# Changing a nanobody against a DUF424 domain-containing protein

The target, a DUF424 domain-containing protein: MFWCKIFSAKGQVVVAICDKNLLGKKIGKNPTIVIRKDFYGGELIDDNKALEMMKRSNICNLMGKNIVNIAIQKKFITKENIIFIDEIPHAQFIK

The starting nanobody: EVQVVESGGGLVQPGGSLRLSCAASGFTFSKYRYQWAWYRQAPGNQHERVAIIYWNGSTYYPDSVKGRFTISRDNAKNTGYLQMNSLKSEDTAVYYCARIVTPLFSPEFHIYWGQGTQVTVSS

Backbone model:
Amino acid sequence: MFWCKIFSAKGQVVVAICDKNLLGKKIGKNPTIVIRKDFYGGELIDDNKALEMMKRSNICNLMGKNIVNIAIQKKFITKENIIFIDEIPHAQFIK
Amino acid sequence: EVQVVESGGGLVQPGGSLRLSCAASGFTFSKYRYQWAWYRQAPGNQHERVAIIYWNGSTYYPDSVKGRFTISRDNAKNTGYLQMNSLKSEDTAVYYCARIVTPLFSPEFHIYWGQGTQVTVSS
């Protein structure tokens, strides 16, 4: 299960998906960042819906090992796209 | 306003090479991620992205051009490049560069498109 929020602007679909347990979590050091509800906190979705949302997106922001692994398996990103904030993987892909 | 200008298109024989360039006027801020991407469109076809270079330097290519096309950039000159080698007639299209600007932690974005440059691969 994942939190997913969709934004549409300027003819682009922006999607933000994070692992369920990450919403509201503070990560990083100097600066500390929050996995914000107003960016990731939309609907709870399953794996199939997450895949559909990644396919629909023009810009997709991913936070967490589970969603990032799905994106790698489905070839939306490679391991080179991944950064780690603390030990939490983050990736963005653009279509 | 950011402006993006392409150059380097033209007519080339199969097996030949071309180098496309894209120059952007504008400013880089530390809280934004800056990408270059190249898209192409042939008559009767949908747009196809042929290369992207992400803010961290990672690159992605579809199978149709992998091994033949190389995207690169010069951040000091605010310029992106597409080296196209081993060109085939199927590569004939209008090529568009895009300067894509995304912040690290918000859904904001900006996309600045070039005007398009024709690449024709023909005997």

The site spans several target strands and nearby helices and loops. Binder Gln35, Ile52, Tyr54 and Ile100 surround target Ile94. The binder's CDR2 loop meets target Glu80, Asn81 and Ile83, while CDR3 reaches target Phe7, Val14, Phe39 and Ile59. Numbering runs sequentially along each chain, without an antibody scheme.

Every structure and binding effect here is computed rather than measured. Each mutant is made from and compared with the incumbent, the best design so far.

## Y54T, I100W and F109W

Binder Tyr54 and Ile100 rest against target Ile94, and binder Phe109 covers a patch around target Val14. What is the expected effect of these changes? Binding is expected to diminish greatly.

No reliable binding geometry emerges. Threonine may be too short and the tryptophans too bulky, but their effects cannot be separated.

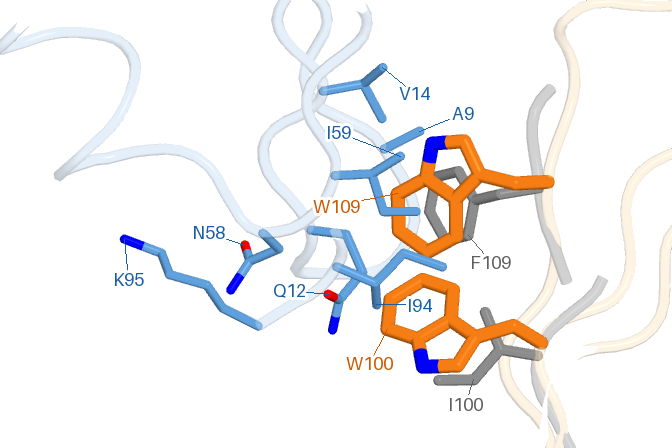
F109W and I100W are overlaid on the earlier pose near target Val14, Ile59 and Ile94, with old side chains gray, new ones orange and target residues blue. The close-ups each come from a single predicted structure, whose polar contacts are dashed; a bond that most other predictions lack is treated as absent in the text.

## Y54F, T59Q and F105W

Binder Tyr54 hydrogen-bonds to the backbone of target Ile94, while Thr59 grazes target Glu80 and Phe105 meets target Ile33. Would these changes be a step backward? Yes, predicted binding worsens.

Phe54 keeps its packing but lacks the hydroxyl for that bond, a plausible cost. Gln59 makes no lasting contact, Trp105 only brushes target Arg36 and Phe39, and binder Arg33 and Ser58 lose hydrogen bonds.

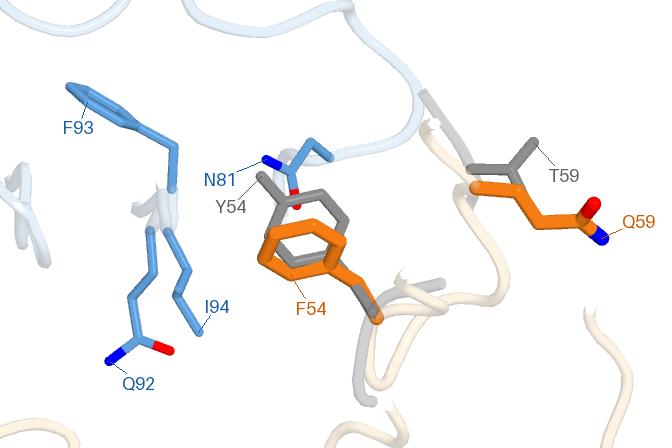
Y54F and T59Q appear with target Asn81, Phe93 and Ile94.

## Y54L, F105I and P107W

Binder Tyr54 lies against target Phe93 and Ile94, Phe105 against target Ile33, and Pro107 against target Phe7 and Phe39. Is binding preserved, improved or reduced? Sharply reduced, the prediction says.

The mutant cannot be placed with confidence. Replacing these rings together may spoil the fit of both loops.

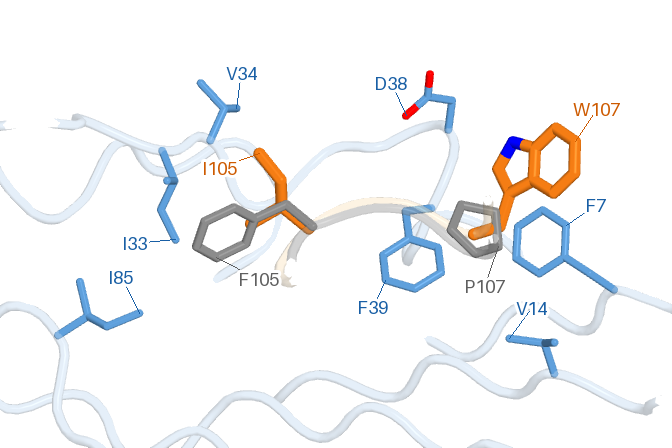
P107W and F105I appear with target Phe7, Ile33 and Phe39.

## I100P and P107E

Binder Ile100 touches target Ile94, and Pro107 sits on target phenylalanines. Does binding drop with these changes? Yes, it is predicted to drop steeply.

The modelled complex is uncertain. Moving a proline could reshape CDR3, and glutamate probably suits an aromatic surface poorly.

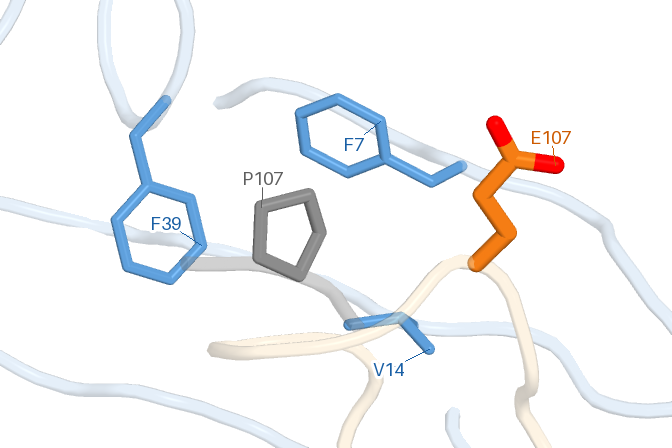
P107E is overlaid on the earlier pose beside target Phe7, Val14 and Phe39.

## S106V, F109M and I111T

Binder Ser106 skims target Phe39, Phe109 covers the patch around target Val14, and Ile111 leans on target Gln12. Would this mutant bind more weakly or more strongly than the incumbent? Far more weakly, by prediction.

There is no dependable pose to inspect. Flexible methionine may be a poor substitute for a flat ring.

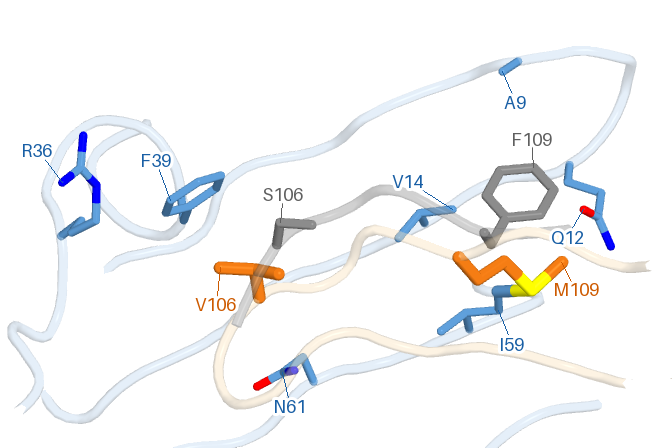
F109M and S106V appear with target Val14, Phe39 and Ile59.

## I100F, F105W and H110Q

Binder Ile100 meets target Ile94, Phe105 meets target Ile33, and His110 just reaches target Lys10. What should these changes do to binding? They are expected to diminish it.

Phe100 adds target Ile59, Trp105 adds target Pro31, and Gln110 hydrogen-bonds to target Lys10. Binder Tyr60 also gains bonds to target Thr78 and Asn81. These gains leave the decline unexplained.

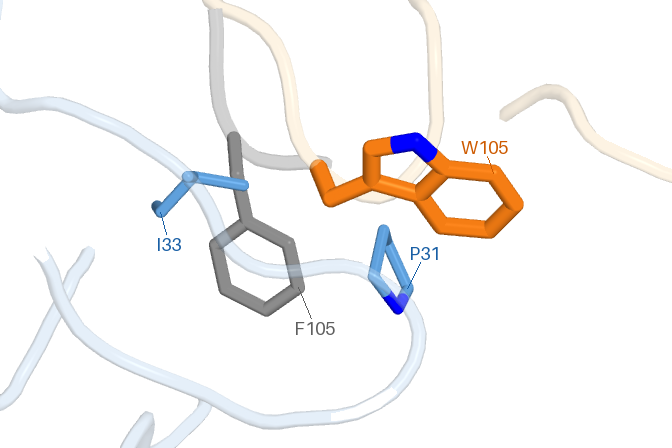
F105W appears with target Pro31 and Ile33, the old binder overlaid on the new pose.

## Y54F and I100T

Binder Tyr54 and Ile100 both contact target Ile94. Would changing them set the binder back? Yes, modelled binding worsens greatly.

No trustworthy pose results. Losing the tyrosine's backbone bond while making position 100 smaller and more polar may loosen the hold on target Ile94.

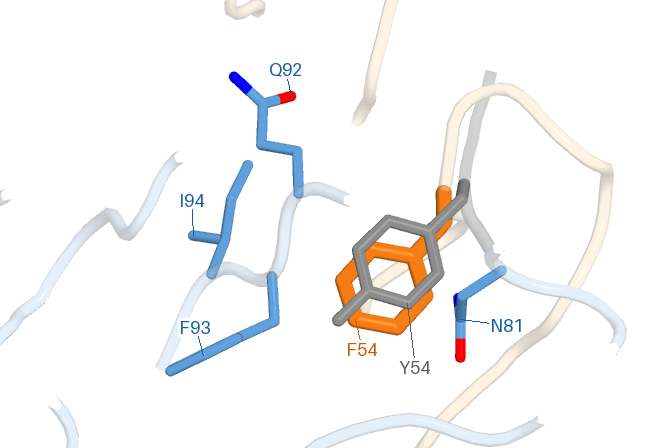
Y54F appears with target Gln92, Phe93 and Ile94.

## S58R and P107I

Binder Ser58 touches target Glu80 and hydrogen-bonds to target Asn81, while Pro107 rests on target Phe7 and Phe39. Do these changes preserve, improve or reduce binding? They are predicted to reduce it.

The nanobody shifts, both new side chains make only glancing contact, and binder Arg33 and Trp55 lose contacts. The larger replacements may not fit the original arrangement.

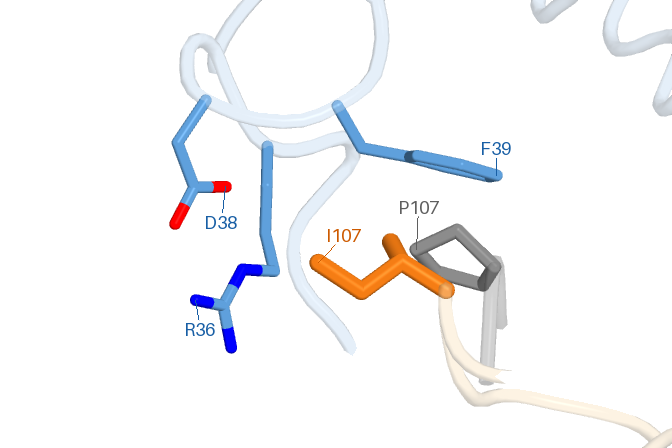
P107I appears with target Arg36, Asp38 and Phe39, the old binder overlaid on the new pose.

## R33L, I52V and N56H

Binder Arg33 hydrogen-bonds to target His90, Ile52 touches target Ile94, and Asn56 bonds to the backbone of target Glu80. Does binding fall in this mutant? Yes, computed binding falls a long way.

Its placement is unresolved. Disturbed hydrogen bonds and thinner packing could both contribute.

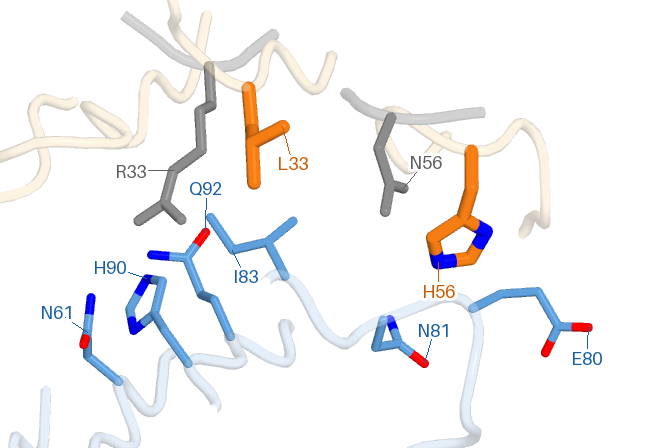
N56H and R33L appear with target Glu80, Asn81 and His90.

## P107T, F109L and I111G

Binder Pro107, Phe109 and Ile111 cover a surface including target Phe7, Val14 and Gln12. Would binding be weaker or stronger after these changes? Much weaker, according to the prediction.

No convincing pose is found. CDR3 probably loses both nonpolar surface and stiffness.

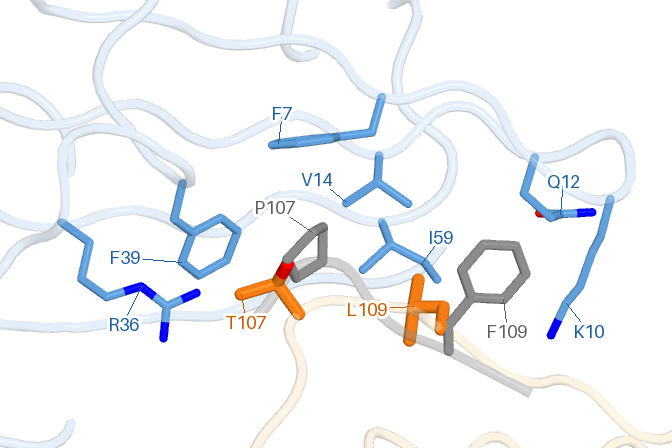
F109L and P107T are overlaid on the earlier pose near target Phe7, Val14 and Phe39.

## I100E, T102E and L104N

Binder Ile100 contacts target Ile94, Thr102 contacts target Ile59 and Gln92, and Leu104 brushes target His90. What effect is expected here? Binding is expected to weaken severely.

The binding geometry is unclear. Burying negative charges beside target isoleucines would likely be costly.

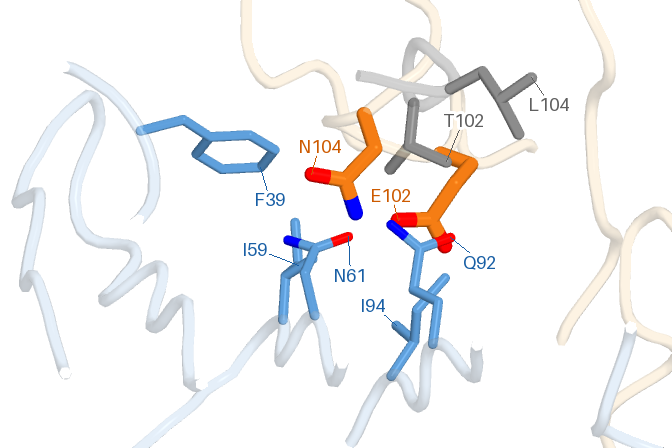
T102E and L104N are overlaid on the earlier pose near target Ile59, Asn61 and Gln92.

## W55Y, N56T and S58A

Binder Trp55 lies on target Ile83, while Asn56 and Ser58 hydrogen-bond to target Glu80 and Asn81, respectively. Would these changes be a step backward? No, they are a predicted step forward, and this mutant becomes the incumbent.

Tyr55 retains target Ile83. Thr56 keeps the backbone bond to target Glu80 and adds a bond to target Asn81, and Ala58 nestles against both. Binder Leu104 gains target His90 as Arg33 loses its contacts. Compact side chains may suit this helical stretch, though no single change can be credited.

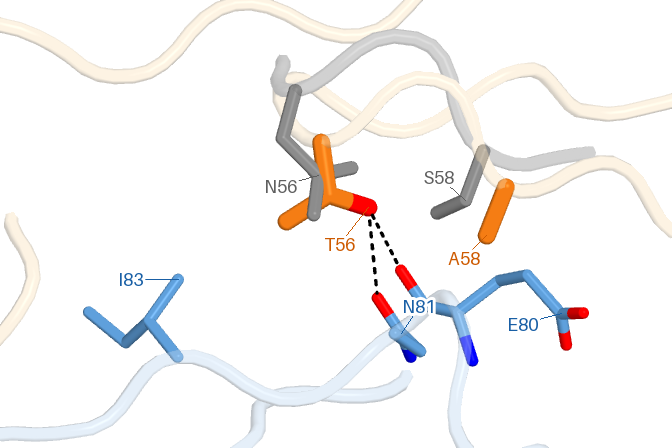
N56T and S58A appear with target Glu80, Asn81 and Ile83.

## S30T, Y60Q and E108D

Binder Ser30 and Glu108 lack stable contacts, while Tyr60 now lies against target Ile77 and hydrogen-bonds to target Thr78. Is binding preserved, improved or reduced? Improved, in the prediction, so all three changes carry forward.

Gln60 bonds to the backbone of target Phe76, Asp108 grazes target Lys10, and Thr30 remains unengaged. The new bond may help, but the contacts do not clearly explain the gain.

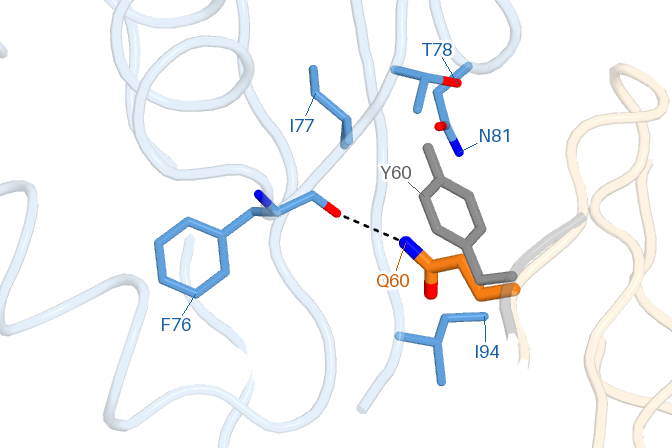
Y60Q appears with target Phe76, Ile77 and Thr78.

## Y54L, Y55V and P107R

Binder Tyr54 meets target Phe93 and Ile94, Tyr55 meets target Ile83, and Pro107 meets target Phe7 and Phe39. Does binding drop when they change? Yes, predicted binding plunges.

The mutant has no well-defined pose. Stripping aromatic surface and the Tyr54 hydroxyl from CDR2 may be part of the cause.

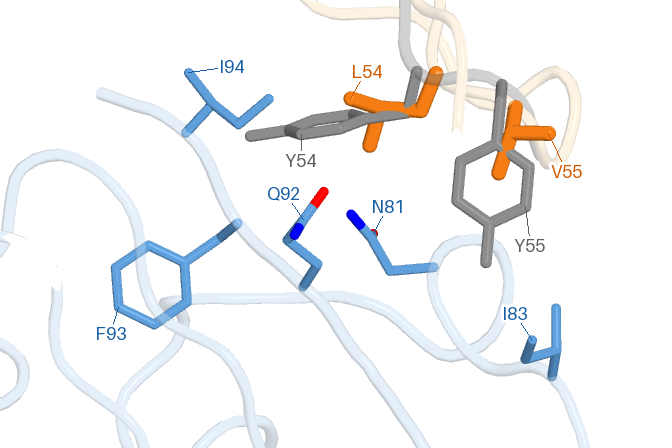
Y54L and Y55V appear with target Ile83, Phe93 and Ile94.

## R33K and P103K

Binder Arg33 now only skims target Ile83, and Pro103 skims target Asn61 and Gln92. Would this mutant bind more weakly or more strongly? More strongly, by prediction, making it the incumbent.

Lys33 has no persistent contact, and Lys103 grazes target Gln92. Binder Thr102 gains packing with target Gln92, Phe105 reaches target His90, and His110 bonds to target Lys10, while binder Tyr55 and Leu104 lose packing. The benefit may be indirect, through a resettling of CDR3.

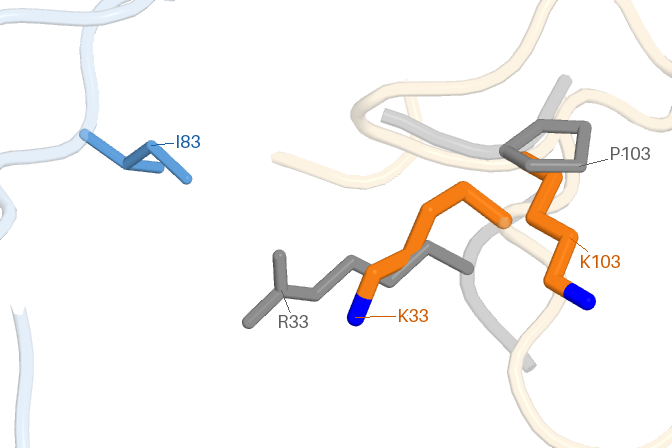
P103K and R33K appear with target Ile83.

## Q35V, I52Y and T56R

Binder Gln35 and Ile52 flank target Ile94, and Thr56 bonds to the backbone of target Glu80. How should binding respond to these changes? It is expected to diminish greatly.

Val35 and Tyr52 still touch target Ile94. Arg56 trades the backbone bond for contact with target Ile83, and binder Ala58 leaves target Asn81. The long arginine may disrupt CDR2's close fit.

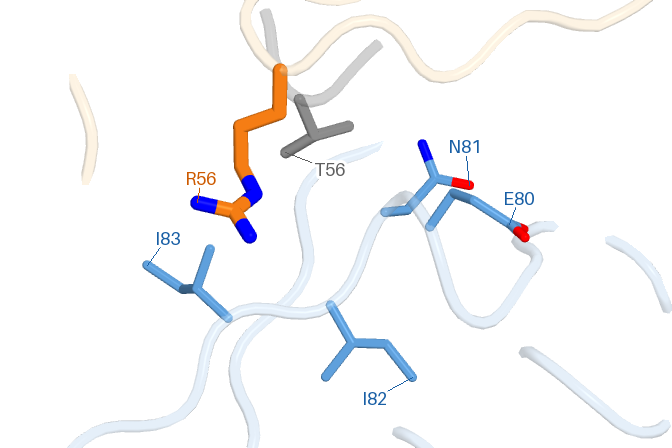
T56R appears with target Glu80, Asn81 and Ile83.

## I52V, F105Y and F109N

Binder Ile52 touches target Ile94, Phe105 lies among target Ile33, Met63, Ile85 and His90, and Phe109 covers the patch around target Val14. Would these changes lose ground? Yes, predicted binding is far worse.

Val52 scarcely reaches target Ile94, while Tyr105 keeps its neighbors. Asn109 bonds to target Asn61 and Gln92 but gives up target Ala9, Lys10 and Gln12, and binder His110 loses its bond. New hydrogen bonds apparently cannot repay the lost packing.

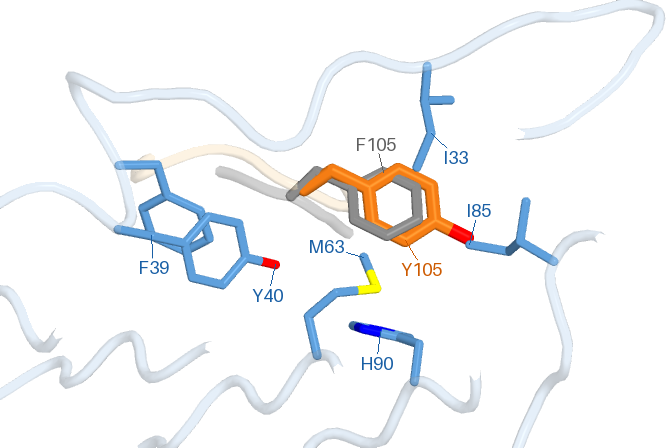
F105Y appears with target Ile33, Met63, Ile85 and His90.

## I52F, Y54L and P107R

Binder Ile52 and Tyr54 hold target Ile94, and Pro107 sits on target Phe7 and Phe39. Is binding preserved, improved or reduced in this mutant? Greatly reduced, as modelled.

Phe52 and Arg107 keep their predecessors' partners, but Leu54 loses target Phe93 and Ile94, including the backbone bond. Binder Gln60 and His110 also lose hydrogen bonds. Y54L is a plausible cause, though it is never tested alone.

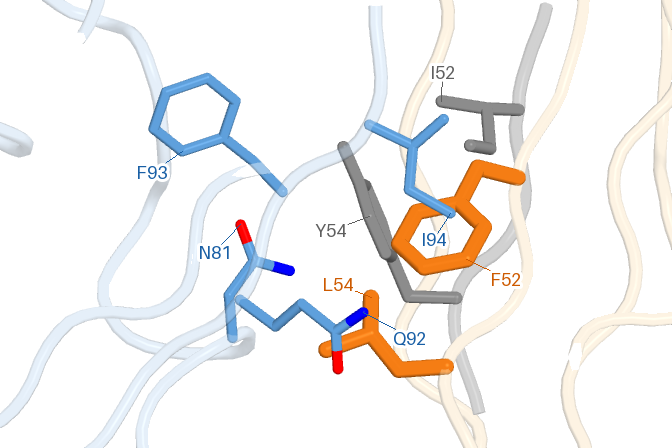
Y54L and I52F appear with target Asn81, Phe93 and Ile94.

## What this target wants from a binder

The best design overall: EVQVVESGGGLVQPGGSLRLSCAASGFTFTKYKYQWAWYRQAPGNQHERVAIIYYTGATQYPDSVKGRFTISRDNAKNTGYLQMNSLKSEDTAVYYCARIVTKLFSPDFHIYWGQGTQVTVSS

It carries S30T, R33K, W55Y, N56T, S58A, Y60Q, P103K and E108D. Its modelled interface is confident, and it is predicted to bind far better than the start.

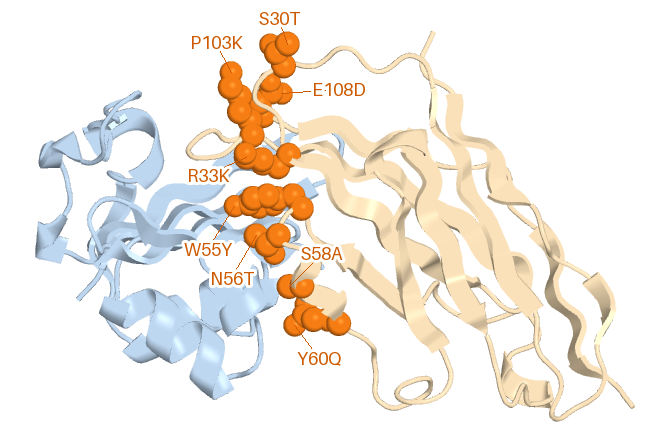
The whole complex shows the target in pale blue and the binder in pale orange, with changed side chains as orange spheres.

Because changes come in groups, preferences at single positions are inferences. Around target Ile94, the predictions favor isoleucines at binder positions 52 and 100 and tyrosine at 54, whose ring packs while its hydroxyl reaches the target backbone. Binder Gln35 and Arg49 complete this cluster. Beside target Glu80 and Asn81, the predictions favor compact binder residues, Thr56 and Ala58, with Gln60 bonding to nearby target backbone.

In CDR3, they favor Thr102 against target Ile59 and Gln92, Phe105 by target Ile33, Pro107 on target Phe7 and Phe39, and Phe109 over target Ala9, Val14 and Ile59.

They disfavor arginine at binder positions 56 and 58, smaller or polar replacements for the central nonpolar residues, and extra bulk at 52, 100, 105, 107 or 109. The predicted gains come from adjusting the edges of the interface while leaving that core intact.